A nanobody against a CaMKII association-domain protein

The surface that the nanobody covered was a helix and the neighboring strands and loops, a mix of hydrophobic and charged side chains. It belonged to a Zetaproteobacteria protein containing a calcium/calmodulin-dependent protein kinase II association domain. All structures and binding effects here came from a predictive model, with nothing measured at the bench.

The target, possibly one domain of the protein: MRYILLLVALFFSACTDLDKSQIDELLDQRNASISQKNIETYTDLLSQSYLDNAGHEAIKSMQHIFATFEKIEMVSRDRRIQINGKNHAICEQTYVLKVFSDNEWRKMVKREQLKFERENGHWKISSGL

The starting nanobody: QVQLQESGGGLVQPGGSLRLSCAASGSSLSDYEAGWYRQAPGKQRELVAAISLKGSANYADSVKGRFTISRDNAKNTVYLQMNSLKPEDTAVYYCTAFSFSEFRLYWGQGTQVTVSS

This is the structural model for those sequences.
Amino acid sequence: MRYILLLVALFFSACTDLDKSQIDELLDQRNASISQKNIETYTDLLSQSYLDNAGHEAIKSMQHIFATFEKIEMVSRDRRIQINGKNHAICEQTYVLKVFSDNEWRKMVKREQLKFERENGHWKISSGL
Amino acid sequence: QVQLQESGGGLVQPGGSLRLSCAASGSSLSDYEAGWYRQAPGKQRELVAAISLKGSANYADSVKGRFTISRDNAKNTVYLQMNSLKPEDTAVYYCTAFSFSEFRLYWGQGTQVTVSS
Repeated sequence: MRYILLLVALFFSACTDLDKSQIDELLDQRNASISQKNIETYTDLLSQSYLDNAGHEAIKSMQHIFATFEKIEMVSRDRRIQINGKNHAICEQTYVLKVFSDNEWRKMVKREQLKFERENGHWKISSGL
Repeated sequence: QVQLQESGGGLVQPGGSLRLSCAASGSSLSDYEAGWYRQAPGKQRELVAAISLKGSANYADSVKGRFTISRDNAKNTVYLQMNSLKPEDTAVYYCTAFSFSEFRLYWGQGTQVTVSS
């Protein structure tokens, strides 16, 4: 009895840790896609349900930013990920967005909340952009 | 809030030229990065050109060398000069203004450009 409960608890913790690691990697890919101006990678991180609704406005804004600014640096910190069952998650993080144009840098720092859903076996951003 | 109104669309023959204007009101356009998008029938809206606060421009590959975006902050207006027009340039053209501080993209109402014999 005790050893079975320990094995189940370790297995559940390993599954949750994997989900957190996958969302952590997704958010690093988001930062890289913005810094590299890769609109295709950025778009692929959003769920189809989000893209069919409010998410397309986020894409258009990002396309405009990519076309407008010569250099872009996107990083984030203080990332807090909470897994809500097997198909939903939330992340709060602080992002720092720097853009370069007209021979100067401008910076934005903001605390954001993003929601995620699993779509066809993959984590995707489902709101908050 | 900035409000945007496009003008200068119309019917033009292939190889012709048009100049679109986008008048801004409610705010000074000098605080906004600006751009032009277009949407052809049955297609998604696509970025055509963008211009920085001080006039540095970037273009979609499909219009590079034919279209020129410019701004006149004294007139609170953004322009799109379209030369060597082709039937595939037929679309509704939308002016945009982007506020970095608000992280918000504003849209005009659109103006129709039709390139046809």

Numbering ran sequentially along each chain, without an antibody scheme. At the start, the nanobody's framework and CDR3 lay against the target's helix from Lys60 to Ala67. CDR3 also reached the strands around Leu97 and Met108, CDR2 met Asp102, and Glu33 of CDR1 paired with the target's Arg106.

The first mutant, F98M in CDR3, was predicted to diminish binding. Methionine touched the target's His64 and Ile65, as phenylalanine had, and new contacts appeared elsewhere. Perhaps a flexible chain fitted the helix less well than a rigid ring.

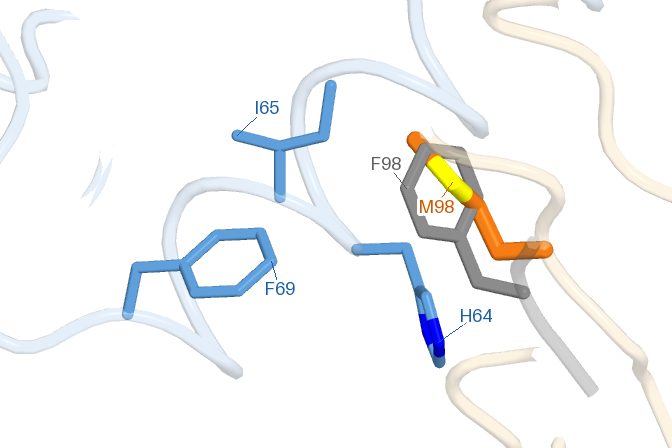
F98M beside the target's His64, Ile65 and Phe69, with the old side chain gray, the new one orange and target residues blue. Dashes in these pictures mark polar contacts in a single prediction; only those that persist from model to model count as bonds in the text.

G35A, in CDR1, left predicted affinity about the same. Both glycine and alanine only grazed the target's His64. The nanobody's Tyr37 traded a hydrogen bond with the target's Lys60 backbone for one with His64, and some packing on the helix disappeared.

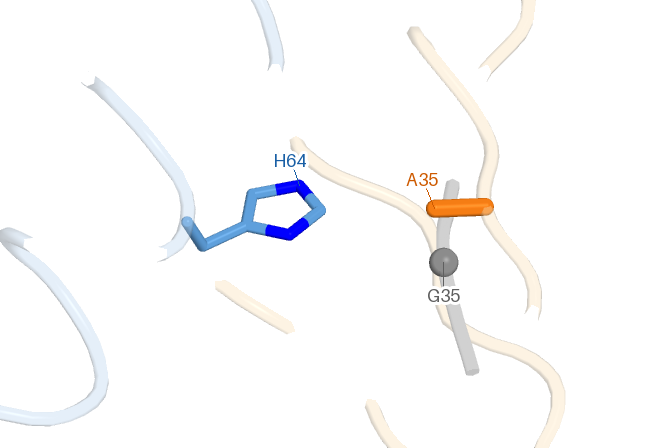
G35A near the target's His64.

The CDR2 pair S52K/G55K brought a large predicted loss. Ser52 had hydrogen-bonded to the target's Asp102, whereas Lys52 lay against that residue and bonded to the Thr68 backbone instead. Lys55 found no lasting partner, and the nanobody's Leu53 lost its backbone bond to Asp102. The long side chains may have disturbed the loop, though neither was tested alone.

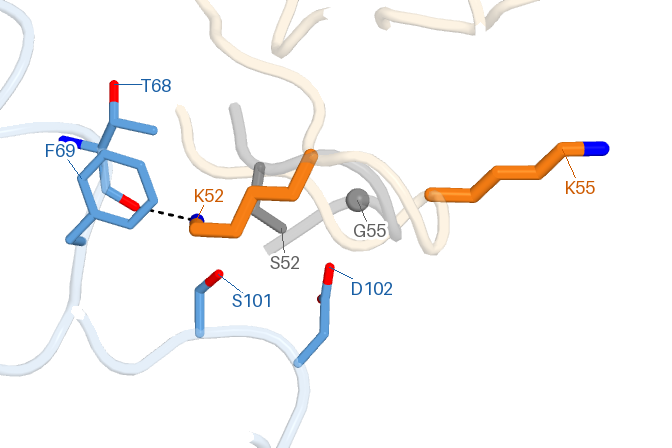
S52K/G55K with the target's Thr68, Phe69, Ser101 and Asp102.

S52T was computed to be favorable and became the best design so far. Threonine kept the hydrogen bond to the target's Asp102, while the nanobody's Tyr37 and Thr96 gained bonds to His64. Its branched side chain may have steadied CDR2 while preserving the hydroxyl.

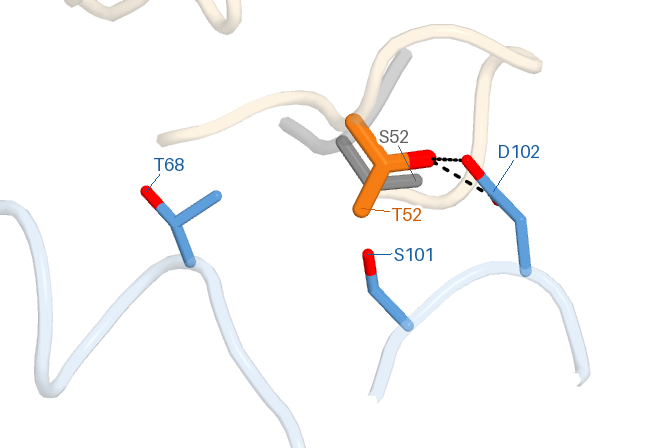
S52T with the target's Thr68, Ser101 and Asp102.

On that background, T96A/L105F in CDR3 decreased predicted affinity. Alanine could not keep Thr96's hydrogen bond to the target's His64. Leu105 had rested on Lys60, Ser61 and His64, while phenylalanine shifted to His64 and Ile65, and the nanobody's Trp107 let go of Lys60. Either substitution could have been responsible.

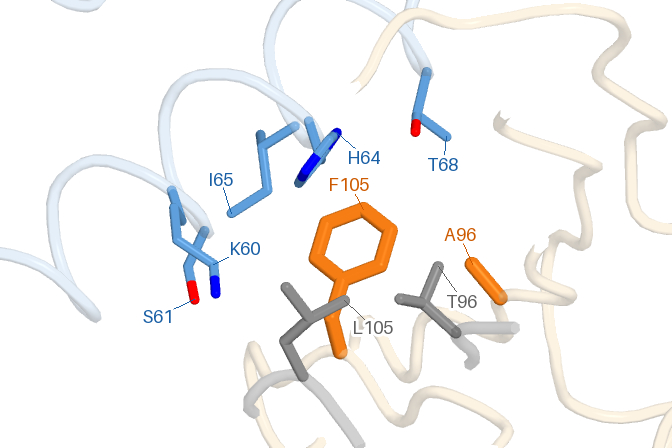
T96A/L105F with the target's Lys60, Ser61, His64, Ile65 and Thr68.

F103N, also in CDR3, ranked level with the best design so far and was not kept. Phenylalanine had touched the target's Ile65, Leu97 and Met108, and asparagine retained only Met108. That extra hydrophobic contact apparently contributed little on balance.

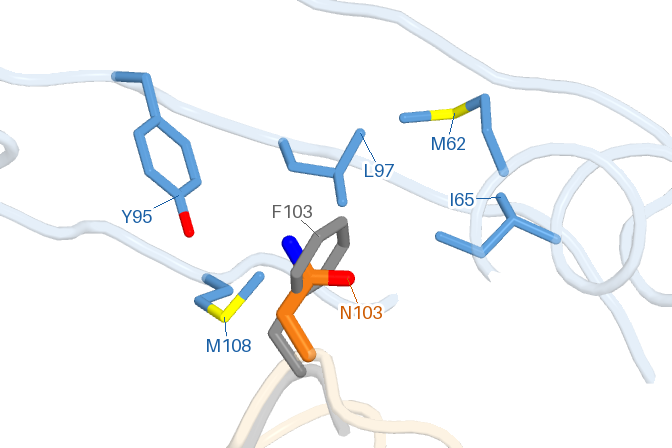
F103N with the target's Met62, Ile65, Tyr95, Leu97 and Met108.

With F98Y, predicted affinity decreased. Tyrosine sat against the target's His64, Ile65 and Phe69 just as phenylalanine had, but the nanobody's Thr96 lost its bond to His64. Accommodating the added hydroxyl may have shifted that neighbor.

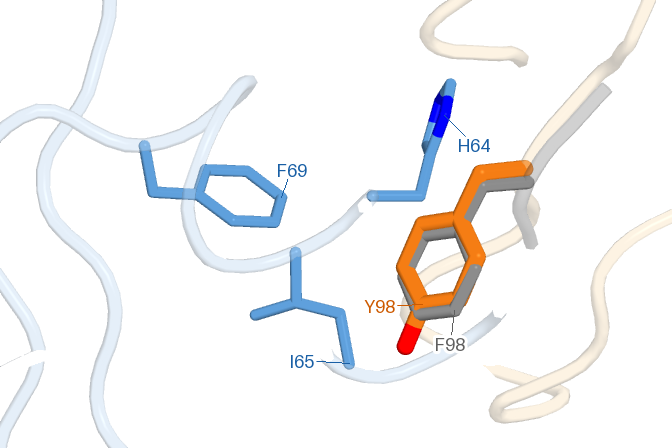
F98Y beside the target's His64, Ile65 and Phe69.

K54I, in CDR2, was computed to be unfavorable. Isoleucine preserved both the backbone hydrogen bond and the packing with the target's Asp102, but removed a positive charge beside that acid, a plausible cost. Farther away, the nanobody's Tyr37 and Thr96 each lost a bond to His64.

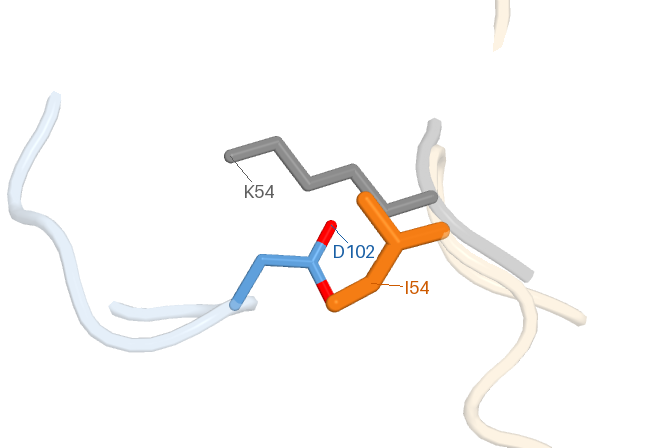
K54I beside the target's Asp102.

F98M, now in the presence of Thr52, produced a predicted loss. Methionine reached the target's His64 and Ile65 but missed Phe69, and the nanobody's Tyr37 and Thr96 each gave up a bond to His64. New contacts elsewhere did not compensate, again suggesting that a ring suited this position.

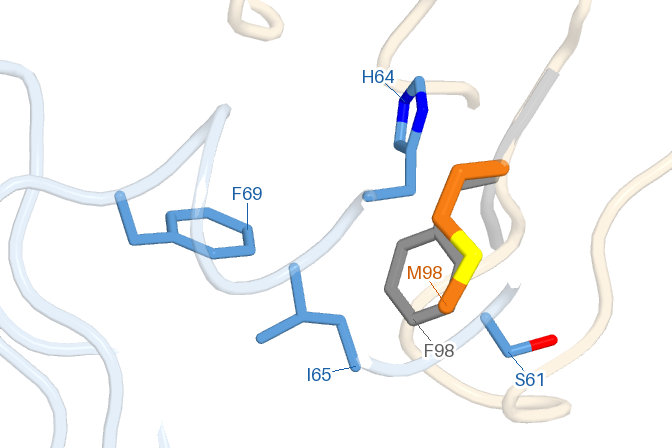
F98M with the target's Ser61, His64, Ile65 and Phe69.

S56K/F103N was predicted to boost binding, and both substitutions were carried forward. In CDR2, Ser56 had only brushed the target's Asp102, whereas Lys56 formed a salt bridge with Glu70. Asn103 again kept just Met108. Because F103N alone had been neutral on the same background, the gain probably came from the lysine or from the two acting together.

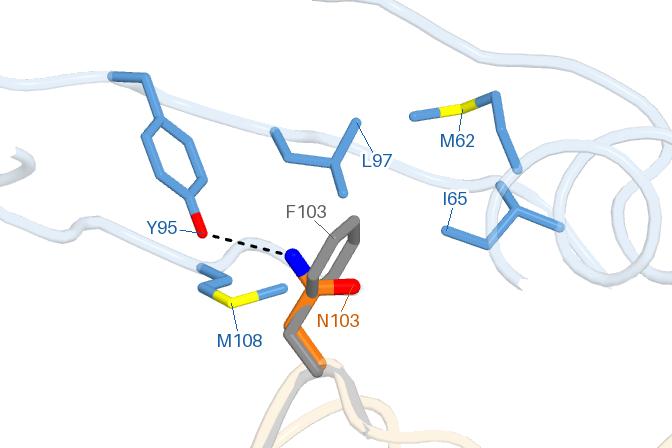
F103N with the target's Met62, Ile65, Tyr95, Leu97 and Met108.

The mutant T52N/F98W ranked far lower than this new best design. Asn52 still bonded to the target's Asp102, and Trp98 added His64 to phenylalanine's contacts with Ile65 and Phe69. However, the nanobody's Leu53 and Lys54 lost their backbone bonds to Asp102, and Thr96 lost its bond to His64. Larger side chains may have upset both sites, but their shares could not be separated.

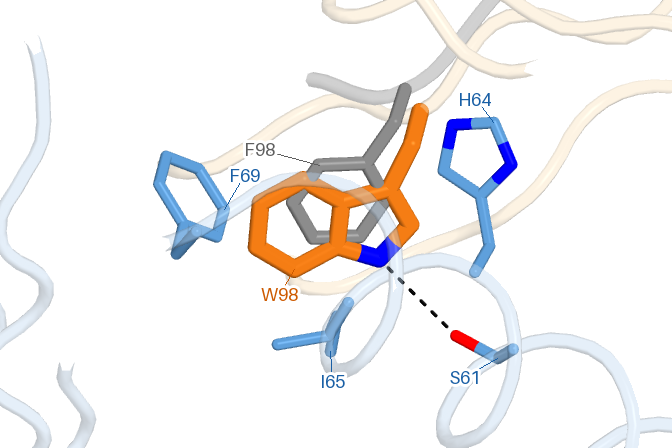
F98W with the target's Ser61, His64, Ile65 and Phe69.

F98Y, on the design carrying Lys56 and Asn103, made no appreciable difference to predicted binding. Tyrosine matched phenylalanine's contacts with the target's Ile65 and Phe69, and this time the nanobody's Thr96 kept its bond. The hydroxyl's cost seemed to depend on its surroundings, and Phe98 stayed.

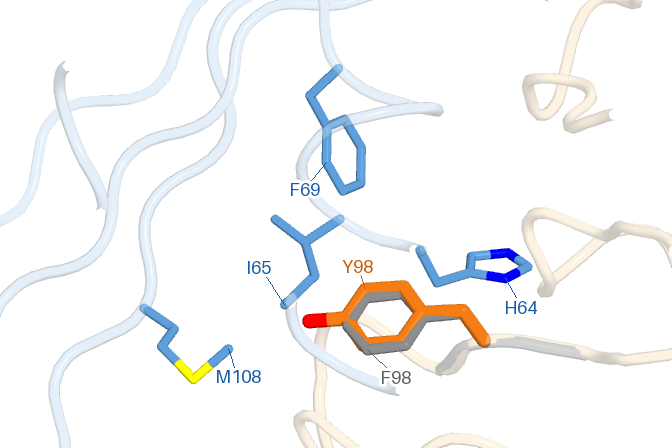
F98Y with the target's His64, Ile65, Phe69 and Met108.

N103W was predicted to diminish binding. Tryptophan extended asparagine's contact with the target's Met108 to Ile65 and Leu97, but the nanobody's Phe100 lost Leu97 and its Leu105 lost Lys60. Since phenylalanine and asparagine had fared alike here, the bigger ring system probably crowded its neighbors.

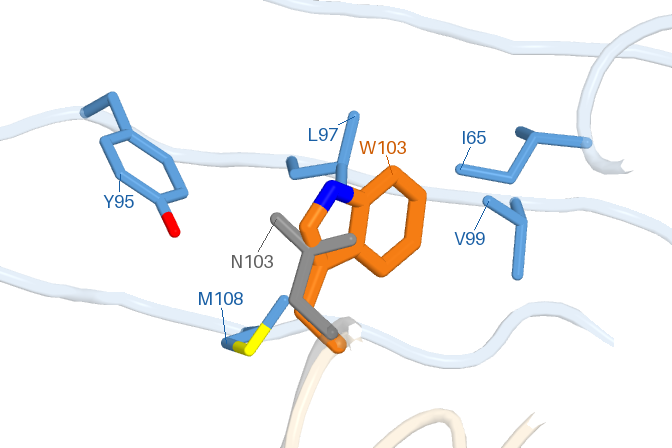
N103W with the target's Ile65, Tyr95, Leu97, Val99 and Met108.

For T96H, predicted affinity decreased sharply. Threonine's hydrogen bond to the target's His64 gave way to simple packing, with no other contact changes. This single substitution suggested that the site needed a small hydrogen-bonding side chain and had little room for a ring.

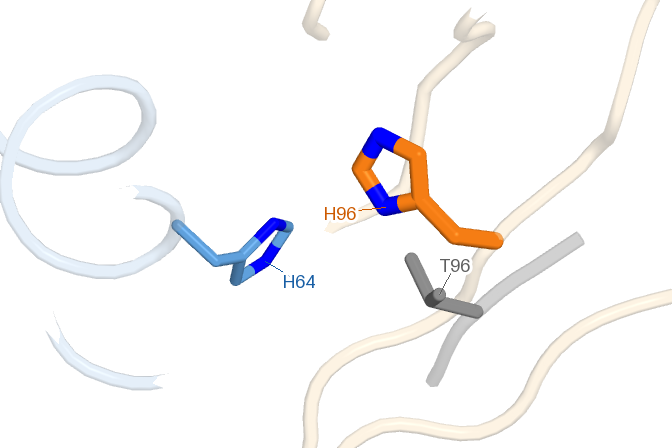
T96H beside the target's His64.

L53R, in CDR2, was computed to be roughly neutral and was set aside. Arginine kept leucine's backbone bond to the target's Asp102 and added a salt bridge with Glu104, but it also lay against the positively charged Arg106. Attraction and repulsion may have canceled.

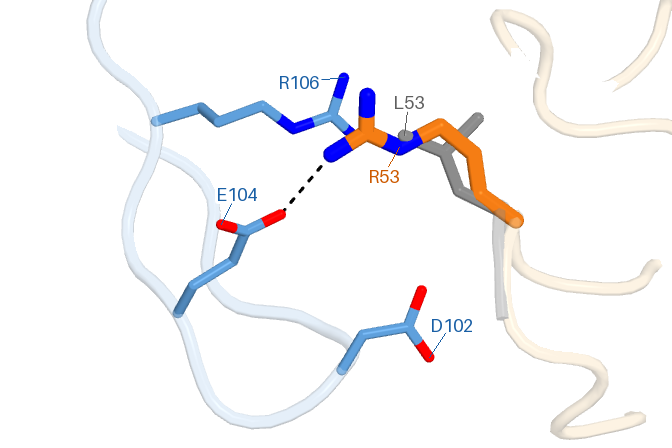
L53R with the target's Asp102, Glu104 and Arg106.

A34P, in CDR1, gave a predicted gain and was kept. Proline, like alanine, made only glancing contact with the target's His64, but the nanobody's Tyr37 and Glu33 backbone gained hydrogen bonds to it, and Leu53 settled against Arg106. Proline may have held the neighboring backbone in a suitable shape. The gain came despite the loss of Lys56's salt bridge with Glu70 and Leu105's contact with Lys60.

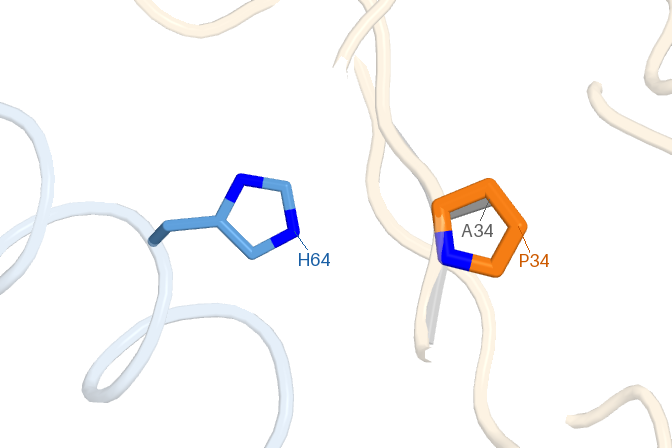
A34P near the target's His64.

That mutant was the best overall. Carrying A34P/S52T/S56K/F103N, it ranked far higher than the starting nanobody and had a confidently predicted interface.

Its sequence: QVQLQESGGGLVQPGGSLRLSCAASGSSLSDYEPGWYRQAPGKQRELVAAITLKGKANYADSVKGRFTISRDNAKNTVYLQMNSLKPEDTAVYYCTAFSFSENRLYWGQGTQVTVSS

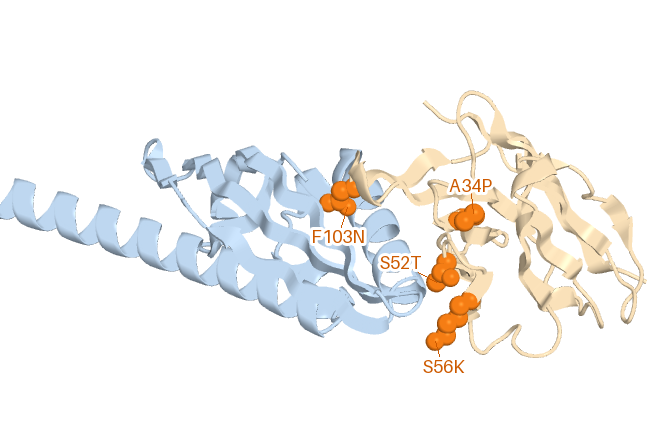
The whole final complex, with the target pale blue, the nanobody pale orange and the side chains that differ from the start as orange spheres.

Taken together, the predictions favored a binder that surrounded the target's His64 with hydrogen bonds, from Tyr37, the Glu33 backbone and a small hydroxyl-bearing residue at position 96, apparently helped by proline at 34. At the target's Asp102, they favored threonine at binder position 52, intact backbone bonds from 53 and 54, and lysine over isoleucine at 54. Lysine at 56 probably helped, although its salt bridge did not persist.

For the target's Ile65 and Phe69, phenylalanine at binder position 98 was never bettered. Position 103 could be polar, and in the final model Asn103 bonded to the target's Tyr95. The nanobody's Phe100 on the strands and Glu33's salt bridge to Arg106 also belonged to the final interface, though neither residue was varied.

The predictions argued against methionine at 98, histidine at 96, tryptophan at 103 and, less certainly, longer side chains at 52. Extra contacts were seldom enough when they came at the expense of the hydrogen bonds to the target's His64 and Asp102.